The target was an anti-sigma factor antagonist from Calditrichota, or possibly one domain of it: MLKIKKSSIDNIGVITLVGKLSGIDCTGTIQEKVKEINSKEKIKNFIVDMAKVKWIDSTGLGELIATLSSVQKQGGNMVLVNIPSPVQSLLKMTNLDQIFDTFNNMDDALAAFNSKKKK

The starting design was a 72-residue minibinder: SSFSKEEMKEMMKEFKEARKTVVEAFKNIMKIIKNGGSLSEEEEEELEKLEKKLADALSKQFDILQKLFANQ

The site comprised two mostly helical stretches of the target, Asp57 to Lys73 and Leu90 to Ile99. The binder's first helix placed Phe26 against target Ile65, Leu68 and Ile99, while its second laid Leu54, Leu58 and Phe62 across target Ile65, Leu61, Leu96 and Leu90. Around this hydrophobic patch, binder Arg19 hydrogen-bonded to target Met93 and Asn95, and binder Glu44 formed a salt bridge with target Lys73.

Every structure and binding outcome here was computed, and nothing was measured. All mutations were in the binder, and each variant was built on the best design so far.

## Variant 1

Basically, M30Q, L58T and F62K pushed predicted binding sharply downward. Binder Met30 had rested on target Ser69 and Gln72, while binder Leu58 and Phe62 had covered target Leu61 and its neighbours. The variant could not be placed reliably. A small polar threonine and a charged lysine plausibly suited that greasy surface poorly.

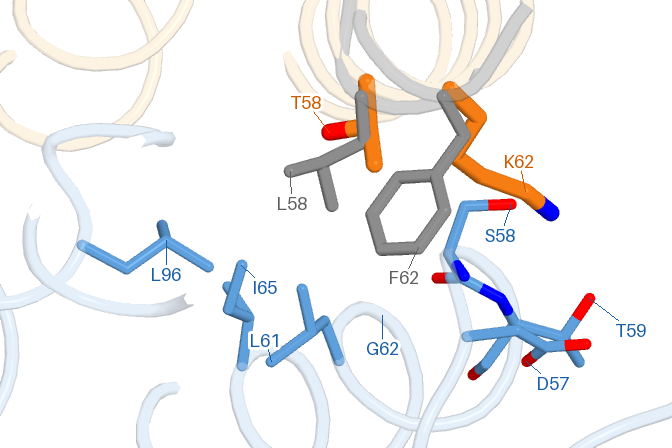
F62K and L58T are laid onto the earlier pose, with old side chains gray, new ones orange and target residues, including Ser58, Leu61 and Leu96, blue. Throughout, dashed lines are the polar contacts of just the one model drawn; only those that persist from model to model count as bonds in the text.

## Variant 2

R19E, V22A and L54I brought a large predicted impairment. Binder Arg19 had donated a hydrogen bond to the backbone of target Met93, which a charged glutamate cannot do. Binder Val22 had grazed target Leu96 and Ile99, and binder Leu54 had met target Ile65. No dependable pose emerged, so the charge reversal was only a suspect.

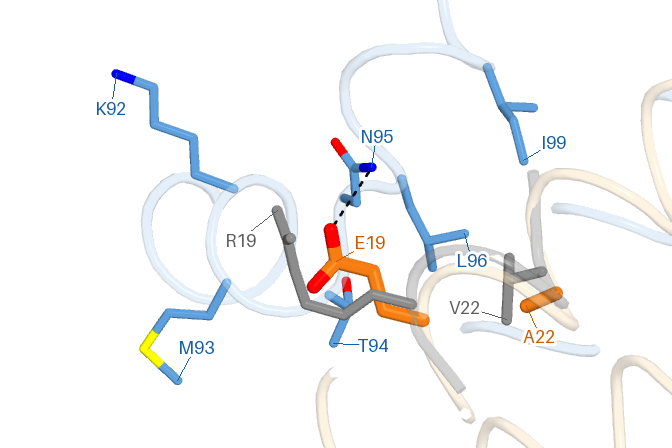
R19E and V22A are shown with target Met93, Asn95, Leu96 and Ile99.

## Variant 3

For the L39F, E44D and A55Q variant, predicted binding persisted about unchanged, and the starting design stayed. Binder Asp44 kept the salt bridge to target Lys73, but binder Phe39 lost leucine's faint touch there. Binder Gln55 added a hydrogen bond to the backbone of target Ser58, so a new bond did not guarantee a net gain.

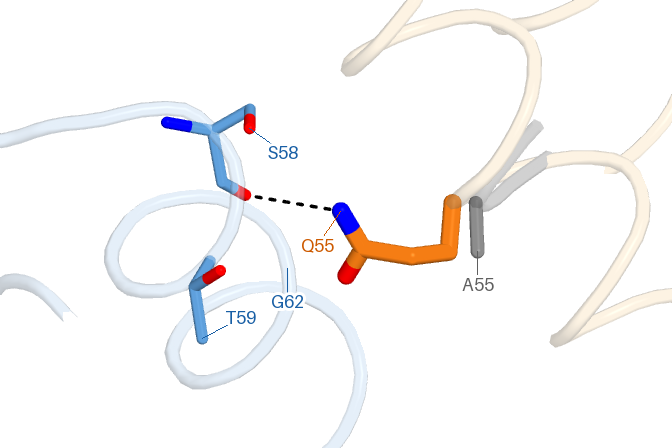
A55Q is shown with target Ser58, Thr59 and Gly62.

## Variant 4

According to the prediction, R19W, K34Y and S59Q made the binder much worse at holding the target. Bulky aromatics replaced binder Arg19 and Lys34, flexible side chains that had hydrogen-bonded to the target, the former at Met93 and Asn95 and the latter at Gln72. Binder Ser59 had only brushed target Ser58. The new contacts were too uncertain to read.

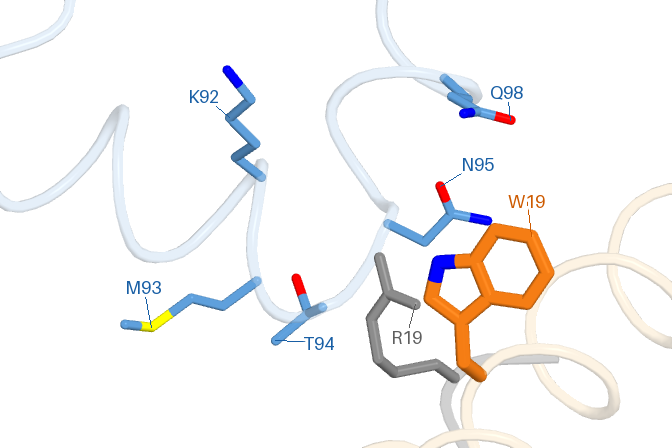
R19W is shown with target Met93, Thr94, Asn95 and Gln98.

## Variant 5

With R19T, M30T and E44V, the design became a far weaker predicted binder. Binder Thr19 still touched target Asn95 but made none of arginine's hydrogen bonds. Binder Thr30 scarcely reached target Gln72, and binder Val44 gave up the salt bridge. Binder Leu58 also lost target Leu61. Shortening three side chains seemed to loosen the interface broadly.

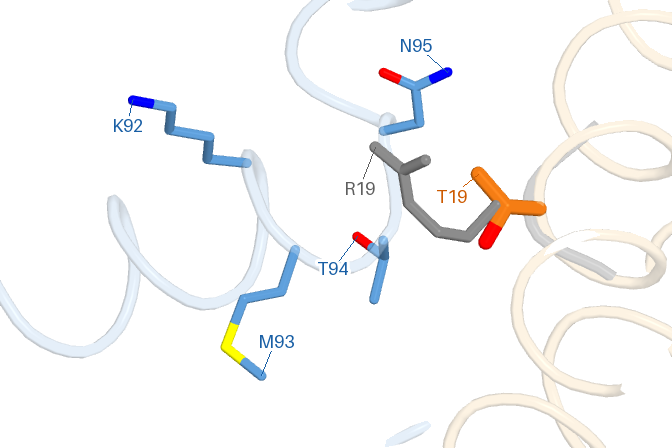
R19T is shown with target Met93, Thr94 and Asn95.

## Variant 6

For V23M, L39F and A55Q, the result was a gain in predicted binding over the best design so far, and all three were carried forward. Binder Met23 kept valine's contact with target Asn95 and exchanged target Gln98 for the hydrophobic Ile99. Binder Phe39 now leaned on target Lys73, and binder Gln55 and Ser59 hydrogen-bonded to target Ser58, although binder Arg19 lost its bonds to target Asn95.

L39F and A55Q had brought no gain alongside E44D. That pointed to methionine's longer reach, without separating it from its companions.

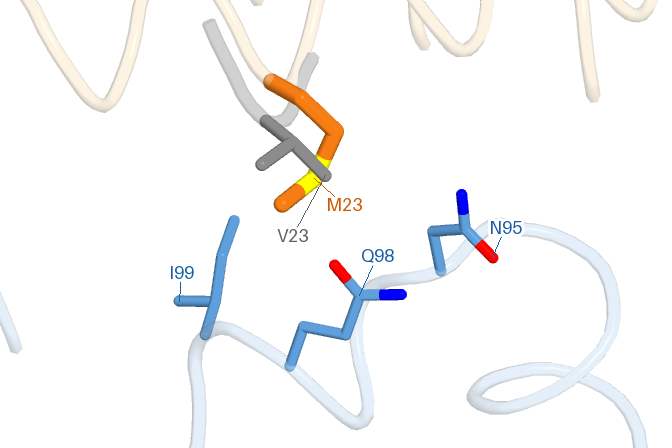
V23M is shown with target Asn95, Gln98 and Ile99.

## Variant 7

M23F, F26Y and F39Y drove predicted binding steeply downward. Binder Phe23 traded target Asn95 for Gln98, and binder Tyr26 gained a hydrogen bond to target Gln72 but left Ile65. Binder Tyr39 stayed on target Lys73, while binder Met30 and Ile33 both lost target Ser69. The extra bulk may have shifted the first helix.

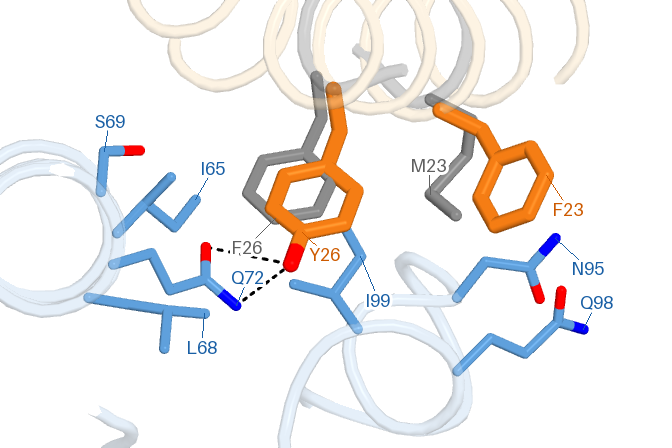
F26Y and M23F are shown with target Ile65, Leu68, Gln72, Gln98 and Ile99.

## Variant 8

I33R, L54M and L65M amounted to a predicted impairment. Binder Ile33 had lain against target Ser69, Gln72 and Lys73, whereas arginine hydrogen-bonded to Ser69 and lost Gln72. Binder Met54 kept target Ile65, and binder Met65 sat more fully against target Leu90, Met93 and Thr94. These apparently richer contacts did not explain the loss.

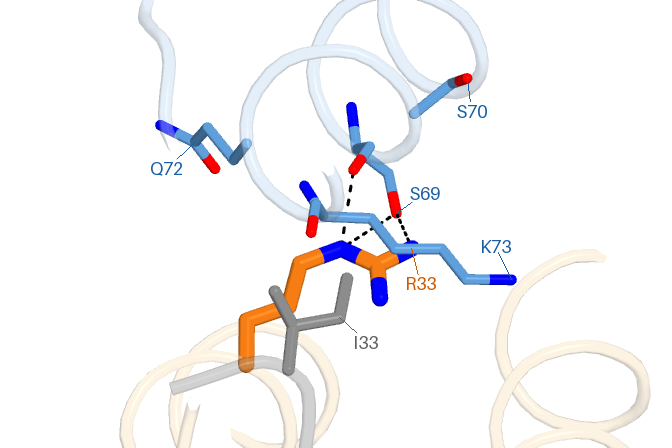
I33R is shown with target Ser69, Gln72 and Lys73.

## Variant 9

For the R19H, Q55D and L65M variant, predicted binding deteriorated greatly, leaving no trustworthy pose. Binder Arg19 and Gln55 had hydrogen-bonded to the target backbone at Met93 and Ser58, while binder Leu65 had made only light contact. Histidine is shorter than arginine and aspartate lacks glutamine's donor group, so those bonds may have failed.

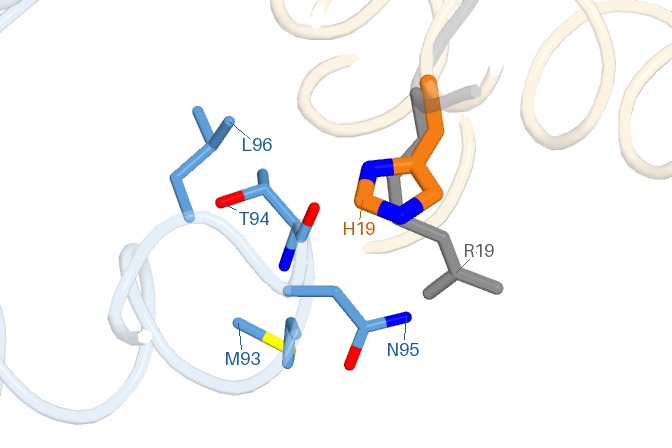
R19H is shown with target Met93, Thr94, Asn95 and Leu96.

## Variant 10

According to the prediction, L54Q, Q61D and F69D left the binder far less able to hold the target. Binder Leu54, Gln61 and Phe69 had touched target Ile65, Thr94 and, faintly, Met93, respectively. No reliable arrangement was found, but putting polar or charged groups against hydrophobic side chains was a likely cost.

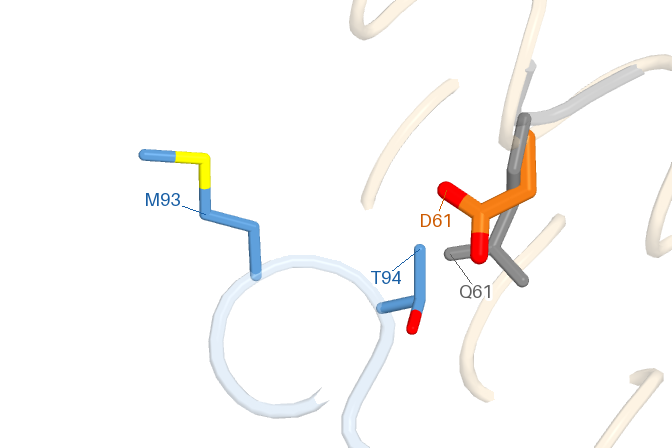
Q61D is shown with target Met93 and Thr94.

## Variant 11

The R19Q, K27R and S59A variant was a weaker predicted binder than the best design so far. Binder Gln19 reproduced arginine's contacts, including the bond to the backbone of target Met93, and binder position 27 stayed out of steady contact. Binder Ala59 lost serine's hydrogen bond to target Ser58. Either that or the missing charge at position 19 could have mattered.

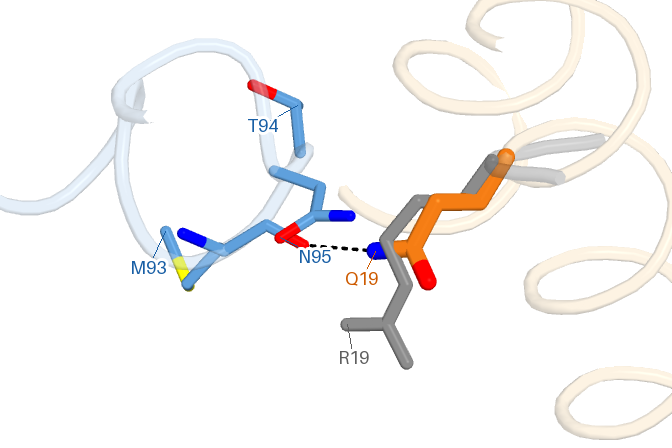
R19Q is shown with target Met93, Thr94 and Asn95.

## Variant 12

For R19K, F26I and I33L, the result was a large loss of predicted binding, with no credible placement on the target. The changes looked conservative, but lysine lacks arginine's broad hydrogen-bonding head, and isoleucine may not have spanned target Ile65, Leu68 and Ile99 as binder Phe26 had. Binder Leu33 also offered a different shape to target Ser69, Gln72 and Lys73.

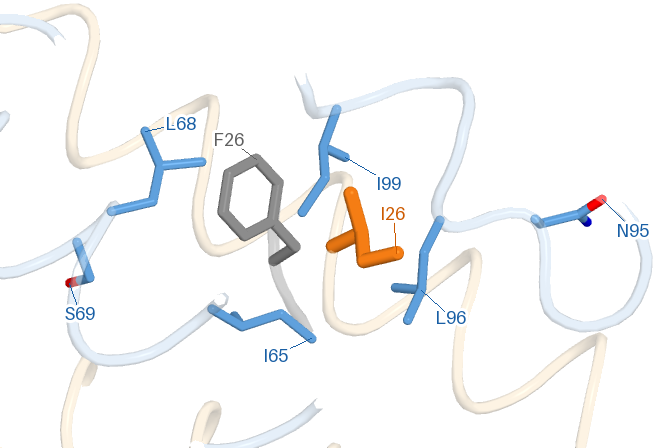
F26I is shown with target Ile65, Leu68 and Ile99.

## Variant 13

Basically, E44D, E51Q and A57G pushed predicted binding upward, and all three were kept. Binder Glu51 had had no steady partner, whereas glutamine hydrogen-bonded to the backbone of target Gly62 and rested on target Ala66. Binder Asp44 retained the salt bridge, and binder position 57 made no lasting contact before or after.

A neutral amide can donate to a backbone carbonyl and costs less to bury than a carboxylate. That made E51Q a plausible contributor, though it was never tried alone.

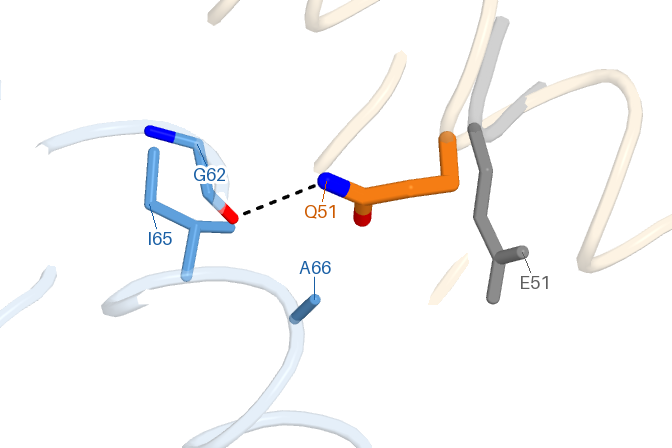
E51Q is shown with target Gly62, Ile65 and Ala66.

## Variant 14

N35A, L54I and F62L gave a predicted improvement and were carried forward. Binder Ile54 still met target Ile65, binder Leu62 kept target Asp57, Ser58, Leu61 and Leu90, and binder position 35 remained without a steady partner. The unchanged contacts left the gain unexplained. L54I had also appeared in variant 2, showing that a losing combination could contain an acceptable mutation.

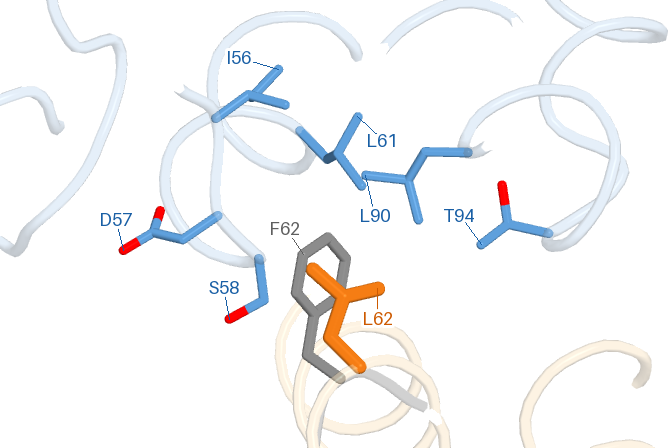
F62L is shown with target Asp57, Ser58, Leu61 and Leu90.

## Variant 15

For the M23L, F26Y and L62G variant, predicted binding deteriorated. Binder Leu23 kept methionine's partners, and binder Tyr26 bonded to target Gln72, this time retaining Ile65. Binder Gly62 lost all of leucine's contacts, probably leaving target Leu61 and Leu90 less covered. Elsewhere, binder Phe15 gained target Met93, but binder Met30 lost target Ser69 and binder Ser59 lost its bond to target Ser58.

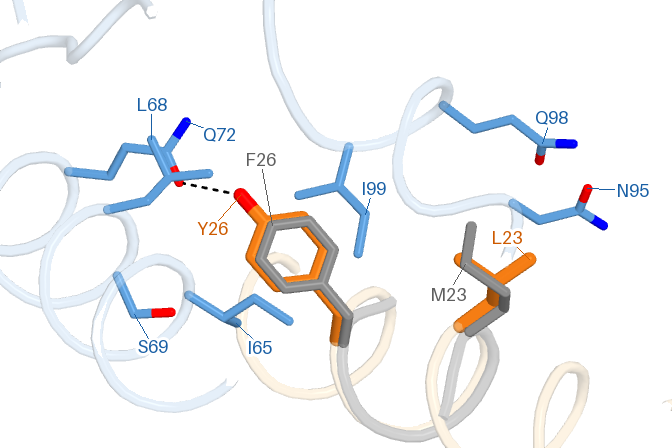
F26Y and M23L are shown with target Ile65, Leu68, Gln72, Asn95 and Ile99.

## Variant 16

According to the prediction, F26W, I33E and I54D made the binder much worse at holding the target. Binder Phe26 and Ile54 had shared target Ile65, and binder Ile33 had lain along target Ser69, Gln72 and Lys73. The new pose was uncertain, but a larger ring could have crowded the hydrophobic patch, and burying an aspartate there would have been costly.

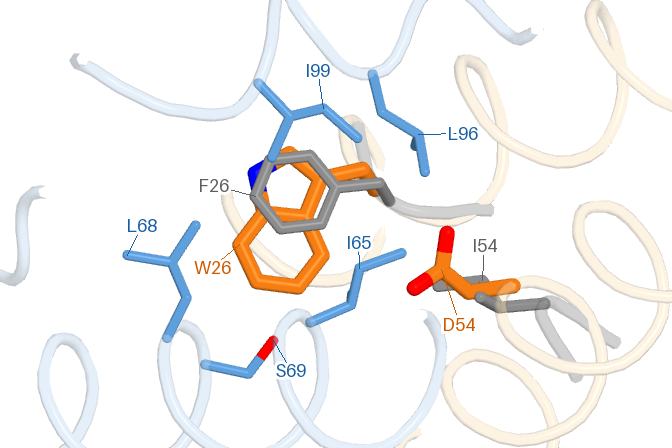
F26W and I54D are laid onto the earlier pose beside target Ile65, Leu68 and Ile99.

## Variant 17

With R19N, Q61H and F69N, the design became a far weaker predicted binder. Binder Asn19 touched only target Asn95, apparently too short to bond to the backbone of target Met93. Binder His61 kept target Thr94, but binder Asn69 lost phenylalanine's contact with target Met93. Weaker engagement of that methionine may have contributed.

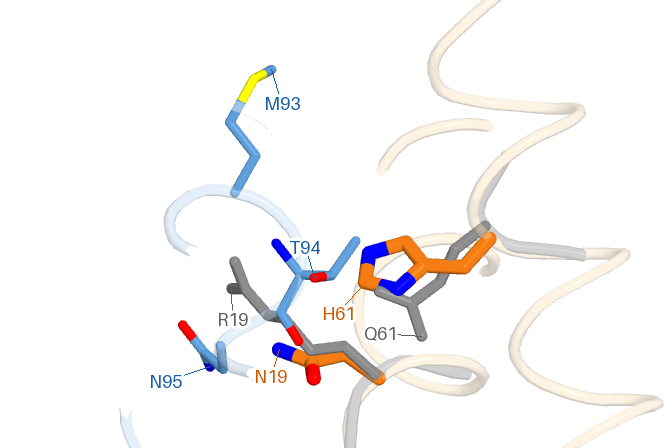
R19N and Q61H are shown with target Met93, Thr94 and Asn95.

## Variant 18

For R19Q, M23I and L50N, the result was a loss of predicted binding relative to the best design so far. Binder Gln19 and Ile23 kept their predecessors' partners, binder position 50 had no steady contact either way, and binder Leu58 gained target Leu96. The contacts offered no explanation, though arginine's charge was again missing.

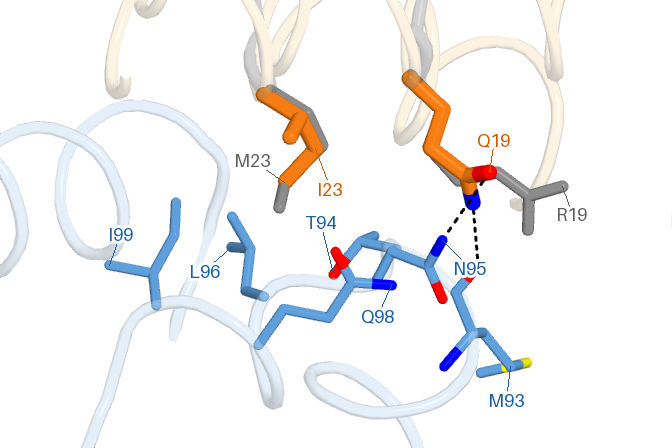
R19Q and M23I are shown with target Met93, Thr94, Asn95 and Ile99.

## The resulting design

The best design overall was variant 14: SSFSKEEMKEMMKEFKEARKTVMEAFKNIMKIIKAGGSFSEEEDEELEKLQKKIQDGLSKQLDILQKLFANQ

It carried V23M, N35A, L39F, E44D, E51Q, L54I, A55Q, A57G and F62L, and its predicted binding was far better than that of the starting design.

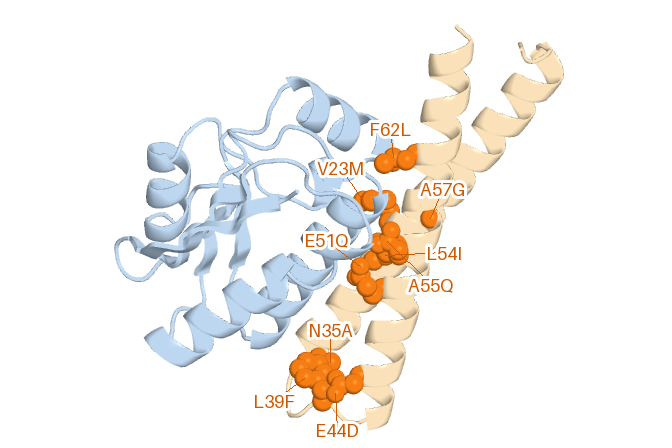
The whole final complex is shown with the target pale blue, the binder pale orange and side chains that differ from the start as orange spheres.

The predictions favored a hydrophobic centre on the binder: Phe26 against target Ile65, Leu68 and Ile99, Met23 reaching target Ile99, Ile54 on target Ile65, and Leu58 and Leu62 over target Leu61. Binder Met30 and Ile33 extended this surface to target Ser69 and Gln72, while binder Leu65 and Phe69 covered target Met93.

Around that centre, they favored side chains able to donate hydrogen bonds to the target's backbone: binder Arg19 to target Met93, binder Gln51 to target Gly62, and binder Gln55 to target Ser58, supported by binder Ser59. Every variant that replaced Arg19 fared worse, with the glutamine variants, which kept its backbone bond, losing least. Target Lys73 accepted either acidic residue at binder position 44, with binder Phe39 alongside.

The predictions disfavored combinations that put polar or charged residues at binder positions 54, 58 or 62, removed the side chain at 62, or replaced Phe26, Met30 or Ile33. Because mutations always came in groups, these preferences remained inferences. Overall, the predictions favored adding hydrogen bonds only where the hydrophobic fit stayed intact.